# Designing a minibinder for a LamG-like jellyroll fold protein

The target is a LamG-like jellyroll fold domain-containing protein from Micromonosporaceae.

Target sequence: MVLESREIPNPGTGPVRFGAAVLMEADDTDAGENVLQKGFSRGHGQFKLQVDGVAGQPSCVLVGTGSSRIFVVTARGSVADGWWHGIECVRTGSDFSIAVDGTILGRTRVPASLSIVNSDPLRIGGKGLSPNNDQFHGAIDDVFVVIGG

Starting binder: MEFILKLKKVTGLSIDIDFDLDDDGLDVKVSISDDKKSKSASFRFPELKKKKIKSGSLRKTFKDLDGEDVSLQVEFKN

Predicted starting complex, target first:
């Protein structure tokens, strides 16, 4: 069986940048709020931008297709301050980073072979259409995914 | 390839964008929901050469979601 793996946006092993502009007040924070997600962590492969917990720290997540290993990079500092912030997740080879308003505030490494290919929709504002979907409570704009160089 | 989604402020809503490339081109389905209802729209971009789509743009306004209209613009280019 061959799936047509031309479902975009699927980065494979290639470079990917993804992000959004977010507006959050201090009281908008909750345990895990989804901004942008394609895939799920178990078996599907995933790239995800979220705002992590009560602290209001954004984080980027990668999970390789066929793997259960989760790679997370979290930005130092909160974005839940009532101002718009641009957040960008970048993977290039083994380098995986998060930037807020143009400043890299977190770095980690991933296997160069990590590949993300899945048939899941791109999801914004929640994990899916159910009530307990890690719903984002602030505003989101300017969502982007850029694949390849 | 670049994919860009232009939104107007999204609060309390979930948006799914599903891309499906077949022999006839690219299908894009946009679904948006609140805690009670879901609405969707579908768009087709014909394949131009060797399963490549040069670029595309779609706009949709979803009426009556949480008492407001929600406008989306999705852009993509190769």
């Amino acid at each position: 069986m061959v799936l047509e793996s031309r479902e975009i946006p699927n980065p494979g092993t290639g470079p990917v940048r993804f992000g959004a502009a977010v507006l959050m007040e201090a009281d908008d924070t909750d345990a895990g709020e989804n901004v942008l997600q394609k895939g799920f962590s178990r078996g599907h492969g995933q790239f995800k931008l979220q705002v992590d917990g009560v602290a209001g720290q954004p984080s980027c997540v990668l999970v390789g297709t066929g793997s259960s290993r989760i790679f997370v990079v979290t930005a130092r500092g909160s974005v839940a301050d009532g101002w718009w912030h641009g957040i960008e997740c970048v993977r290039t080879g083994s380098d995986f980073s998060i930037a807020v308003d143009g400043t890299i505030l977190g770095r980690t490494r991933v296997p160069a072979s990590l590949s993300i290919v899945n048939s899941d929709p791109l999801r914004i504002g929640g994990k899916g259409l159910s009530p307990n979907n890690d719903q984002f409570h602030g505003a989101i704009d300017d969502v982007f995914v850029v694949i390849g160089g | 390839m670049e994919f860009i989604l232009k939104l107007k402020k999204v609060t309390g809503l979930s948006i799914d964008i599903d891309f499906d490339l077949d022999d006839d081109g690219l299908d894009v389905k946009v679904s948006i929901s609140d805690d009670k209802k879901s609405k969707s729209a579908s768009f087709r971009f014909p394949e131009l050469k060797k399963k490549k789509i040069k670029s595309g743009s779609l706009r949709k306004t979803f009426k009556d979601l949480d008492g407001e209209d929600v406008s989306l613009q999705v852009e993509f280019k190769n």

All structures and binding outcomes here were predicted by computation, and none was measured in an experiment.

## 1. V to I at position 10

Given V to I at position 10, the variant was expected to equal the starting design in binding. The binder's V10, in a loop, only grazed target G138, A139 and I140. Isoleucine, one carbon larger, settled against I140, but that brought no clear benefit, and the start remained the working design.

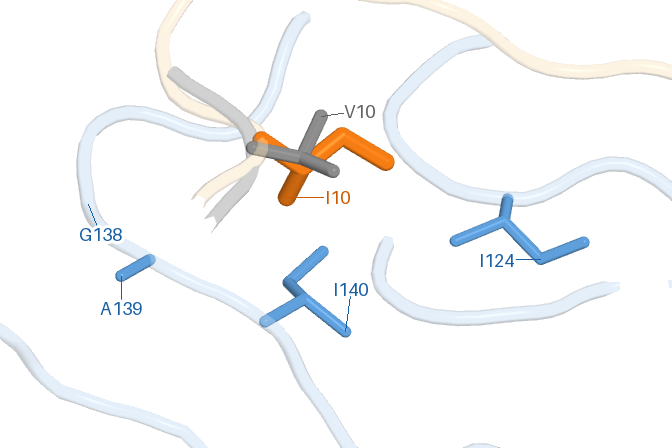
V to I at binder position 10, with the old side chain in gray, the new one in orange, and target I124, G138, A139 and I140 in blue. Only one of the repeated predictions is pictured each time, with dashes for its possible hydrogen bonds; the text follows the consensus of the predictions, so the two can differ.

## 2. E to K at position 2

Under E to K at position 2, predicted affinity held steady. Glutamate and lysine both lay against target V146 from the binder's first strand, which suggests that charge mattered little here. The substitution was not kept.

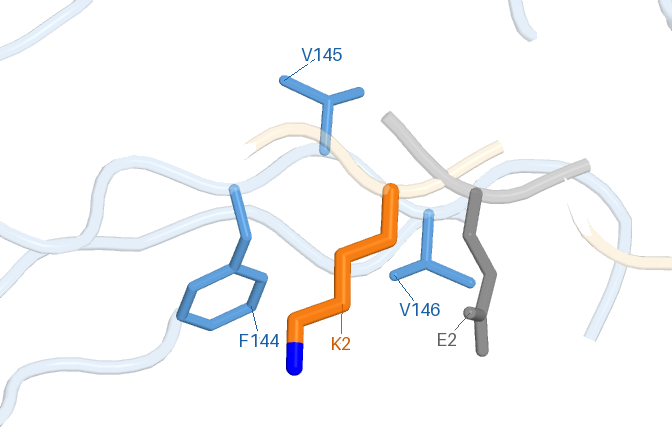
E to K at binder position 2, with target F144, V145 and V146.

## 3. I to V at position 15

Modelled with the target, the variant with I to V at position 15 seemed no different as a binder. Either residue, in the second strand, made a backbone hydrogen bond and a hydrophobic contact with target I124. The missing carbon was apparently dispensable in this setting. The working design kept isoleucine.

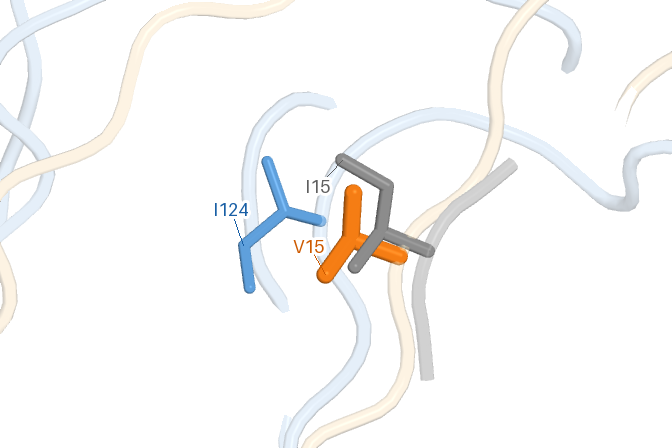
I to V at binder position 15, with target I124.

## 4. L to F at position 7, F to H at position 19

With L to F at position 7 and F to H at position 19, the variant was expected to fall short of the working design. The binder's L7 had rested on target I140 and hydrogen-bonded to D141, while its F19 covered target I8 and P9. The variant could not be placed reliably, so its contacts are unknown. A bulky ring at 7 or a more polar one at 19 could have been responsible, and both were dropped.

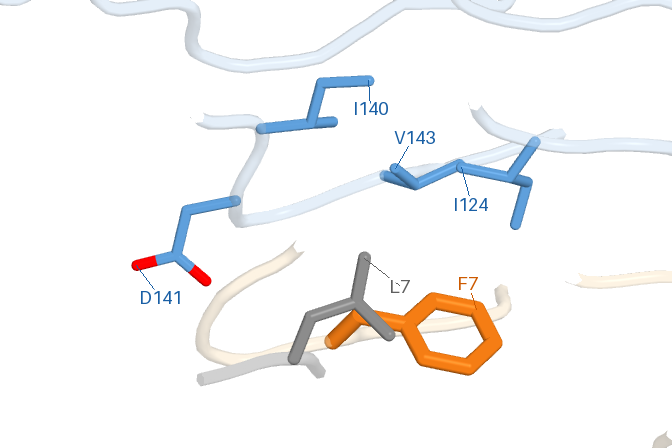
L to F at binder position 7, with target I124, I140, D141 and V143.

## 5. L to K at position 7, I to L at position 17

Under L to K at position 7 and I to L at position 17, computed affinity stayed about level. Lysine kept the hydrogen bond to target D141 but gave up the contact with I140. Leucine at 17 kept the backbone bond to target L122 and moved its side-chain contact from I124 to L122. New contacts elsewhere, including binder V10 with target F136 and A139, may have offset the losses. Neither substitution was kept.

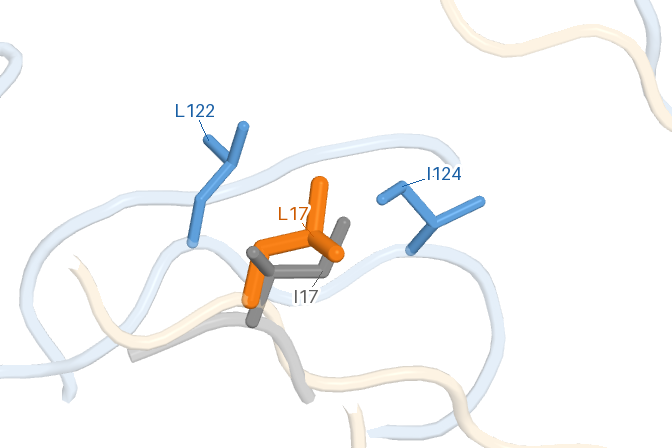
I to L at binder position 17, with target L122 and I124.

## 6. L to D at position 13

In the modelled complex, L to D at position 13 appeared to make a stronger binder, and this variant became the working design. Leucine, in the second strand, had only brushed target I124 and G125, and aspartate only brushed I124, so local contacts do not explain the gain.

The larger change was in the pose: the first strand slid two residues along the target. The binder's F3 replaced its M1 as the backbone partner of target I147, and left L122 for I8 and P9. Binder L5 now paired with target V145, and binder L7 with D142 and V143. Perhaps replacing a little-used hydrophobic side chain with a charged one favored this alignment.

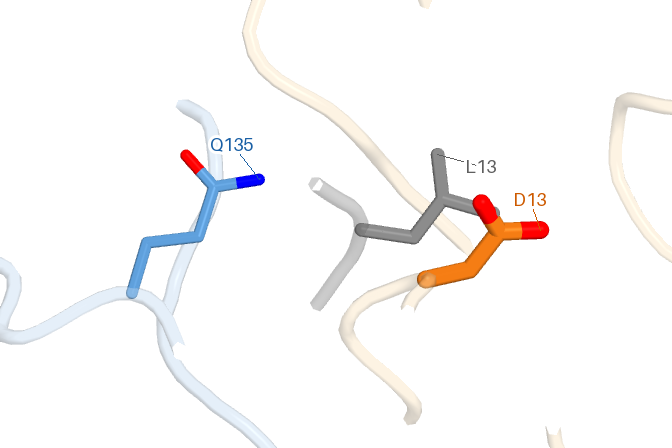
L to D at binder position 13, with target Q135.

## 7. L to M at position 7

Given L to M at position 7, the variant was expected to match the working design. In the shifted pose, leucine lay against target I124 and made backbone bonds with D142 and V143. Methionine, similarly sized and also hydrophobic, preserved all of this. Leucine stayed.

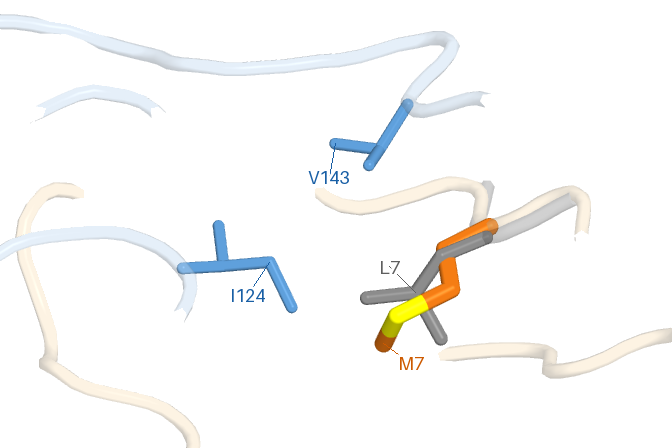
L to M at binder position 7, with target I124 and V143.

## 8. E to I at position 2, L to M at position 5

Under E to I at position 2 and L to M at position 5, predicted affinity went up. Glutamate had made only glancing contact with the target's C-terminal end, whereas isoleucine sat against G149. Methionine kept leucine's contact with target L122 and its backbone bond with V145, and also reached V143. Either addition of nonpolar contact could have helped. Both substitutions entered the working design.

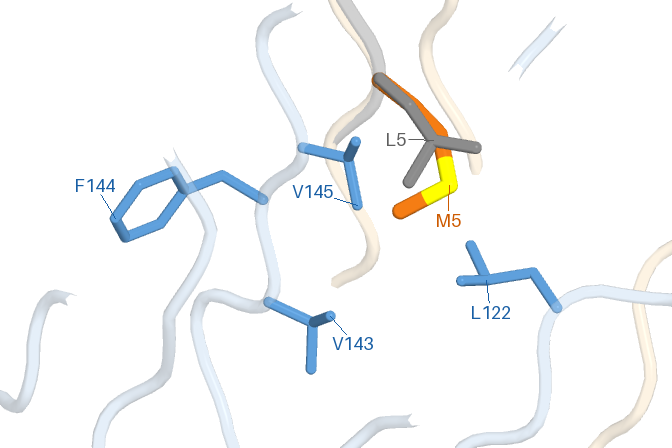
L to M at binder position 5, with target L122, V143, F144 and V145.

## 9. V to I at position 10

Modelled on this newer background, the variant with V to I at position 10 looked like a weaker binder. Valine now nestled against target I124 and I140 and made a backbone bond with I140. Isoleucine held those residues only loosely and lost the bond, and binder F3 lost its side-chain contact with target I147. New hydrogen bonds to target Q135 and S5 did not compensate.

The substitution had been neutral in variant 1, so the shifted pose probably left less room for an extra carbon. Valine was retained.

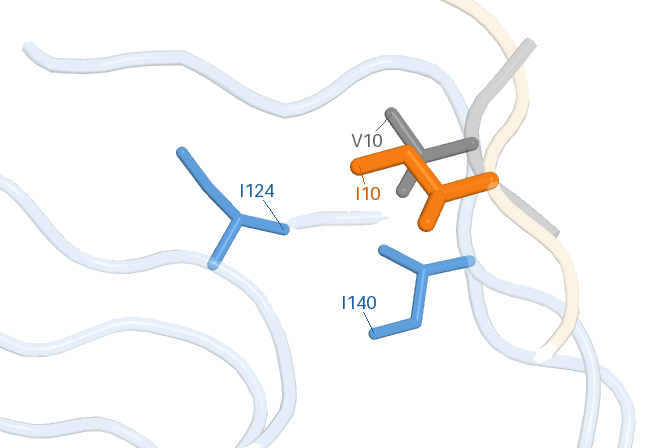
V to I at binder position 10, with target I124 and I140.

## 10. K to Y at position 8, F to Y at position 76

With K to Y at position 8 and F to Y at position 76, the variant was expected to bind less well than the working design. The binder's K8, in the first strand, had formed a salt bridge with target D142, which an uncharged tyrosine could not replace. Its F76, in the sixth strand, had touched target I8, but the more polar tyrosine made no lasting contact. Either loss could account for the decline, and neither substitution was kept.

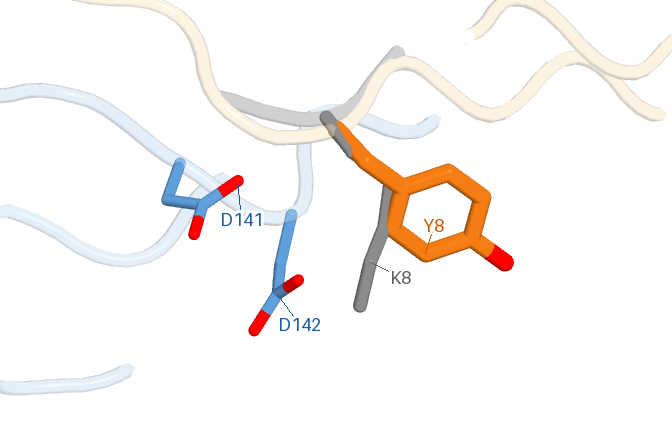
K to Y at binder position 8, with target D141 and D142.

## 11. F to P at position 3, I to L at position 17

Under F to P at position 3 and I to L at position 17, predicted affinity fell sharply. The binder's F3 had contacted target I8, P9 and I147 and made a backbone bond with I147. Proline merely skimmed V145, and the backbone bonds from binder M5 to target V145 and binder L7 to target V143 also disappeared.

Leucine at 17 still bonded to target L122 and touched both L122 and I124, and it had been tolerated in variant 5. Proline is therefore the likelier cause, since it removed the aromatic ring and has no backbone NH for strand pairing. Both were discarded.

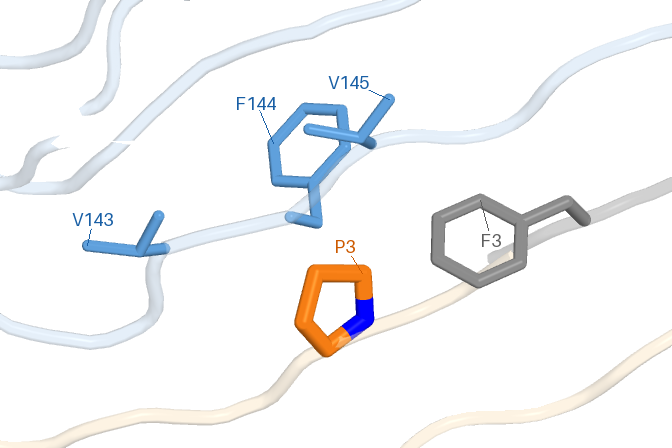
F to P at binder position 3, with the old binder laid onto the new pose and target V143, F144 and V145 shown.

## 12. L to E at position 7

The variant with L to E at position 7 was seemingly a weaker binder in the model. Glutamate lost leucine's contact with target I124 and its backbone bonds with D142 and V143, bonding to D141 instead. Binder M1 again paired with target I147 in place of binder F3, suggesting that the strand had slipped back toward its original alignment.

A charge probably suited the spot beside I124 poorly, especially a negative one near the target's two aspartates. Lysine had been tolerated here, but before the shift and alongside another substitution. Leucine stayed.

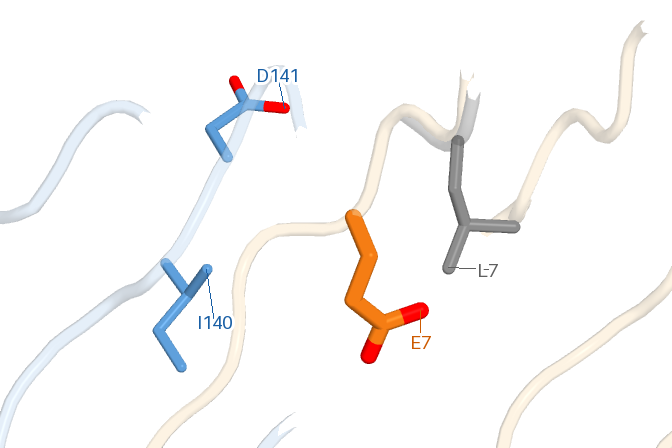
L to E at binder position 7, with the old binder laid onto the new pose and target I140 and D141 shown.

## 13. T to M at position 11, I to Y at position 17

Given T to M at position 11 and I to Y at position 17, the variant was expected to trail the working design. Methionine, in the loop, made firmer contact with target A139 than threonine had, and tyrosine kept isoleucine's interactions with target L122 and I124. The losses came elsewhere: binder I2, F3 and V10 lost side-chain contact with target G149, I147 and I140, respectively. One or both larger residues may have unsettled the first strand, and the pair was dropped.

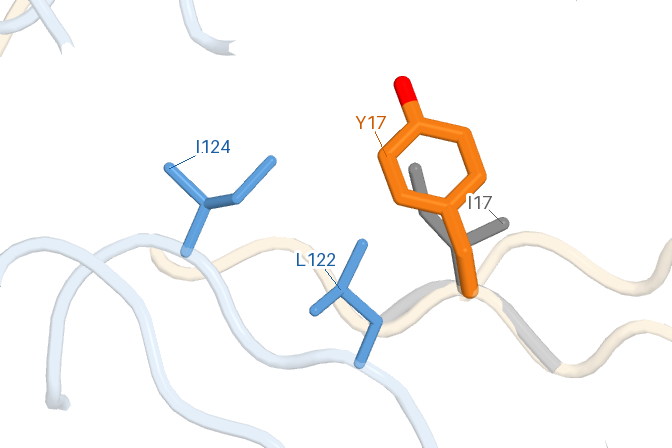
I to Y at binder position 17, with target L122 and I124.

## 14. D to P at position 18

Under D to P at position 18, computed affinity dropped steeply. Both residues touched target P121 and no contact was lost, so the contacts offer no explanation. Proline's constrained backbone and missing NH may have destabilized the binder's second strand. It was not kept.

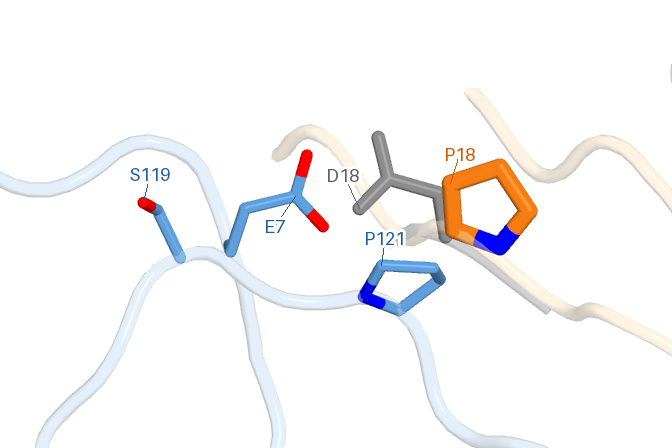
D to P at binder position 18, with target E7, S119 and P121.

## 15. M to L at position 5, D to F at position 18

Modelled with the target, the variant with M to L at position 5 and D to F at position 18 seemed a stronger binder. Restoring leucine gave up the contact with target V143 but kept those with L122 and V145. Phenylalanine lay against target P121, as aspartate had, and an aromatic ring is generally a good partner for a proline ring.

Nearby, binder F19 gained a backbone bond with target I8 while losing contact with P9, and binder D20 met target R6. That makes F18 a plausible contributor, although it was never tested alone. Both substitutions were carried forward.

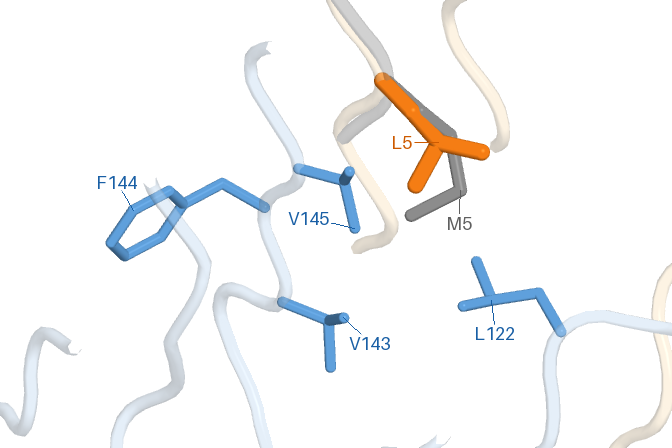
M to L at binder position 5, with target L122, V143, F144 and V145.

## 16. I to V at position 15, K to G at position 36

With I to V at position 15 and K to G at position 36, the variant was expected to fall short of the working design. Valine kept both interactions with target I124, and loop position 36 stayed clear of the target with either residue. However, binder F19 lost its backbone bond with target I8, and binder D22 lost contact with target R6.

Valine had been neutral in variant 3, so added flexibility from glycine is a possible cause, though the pose had changed since then. Neither was kept.

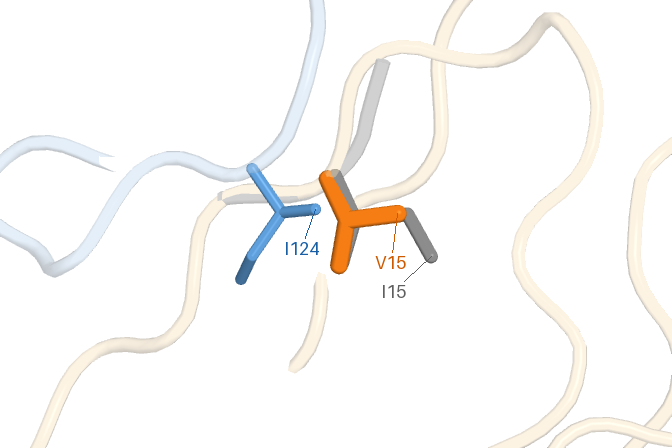
I to V at binder position 15, with target I124.

## The final design

Variant 15 was the best overall, with a confidently modelled interface and far better predicted binding than the start. It differed from the start by E to I at position 2, L to D at position 13 and D to F at position 18.

Final binder: MIFILKLKKVTGDSIDIFFDLDDDGLDVKVSISDDKKSKSASFRFPELKKKKIKSGSLRKTFKDLDGEDVSLQVEFKN

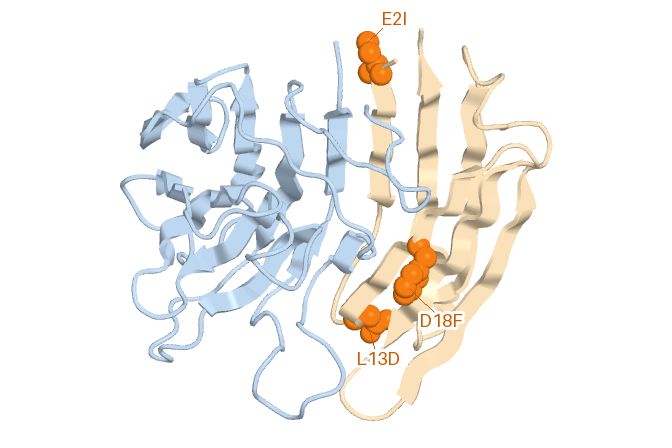
The final complex, with the target in pale blue, the binder in pale orange, and side chains that differ from the start as orange spheres.

## What this target wants from a binder

The predictions favored two binder strands that pair with the target's backbone and lay hydrophobic side chains on its surface. In the first strand and the following loop, that meant an aromatic F3 on target I8 and P9, leucine or methionine at 5 and 7 against target L122 and I124, and a compact V10 paired with target I140. The favored alignment arrived with aspartate at binder position 13, and isoleucine at 2 was part of a later gain.

In the second strand, the favored design had branched hydrophobic residues at 15 and 17 on target I124, F18 on target P121, and F19 and L21 on target I8, joined there by binder F76. Complementary charges completed the interface: binder K8 with target D142, binder D16 with target R123, and binder D20 and D22 with target R6.

The predictions argued most strongly against proline in either strand, and also against glutamate at 7 or isoleucine at 10 once the pose had shifted. More polar rings at 19 and 76, tyrosine at 8 or 17, phenylalanine at 7, methionine at 11 and glycine at 36 deserve caution, though each was disfavored only as part of a pair.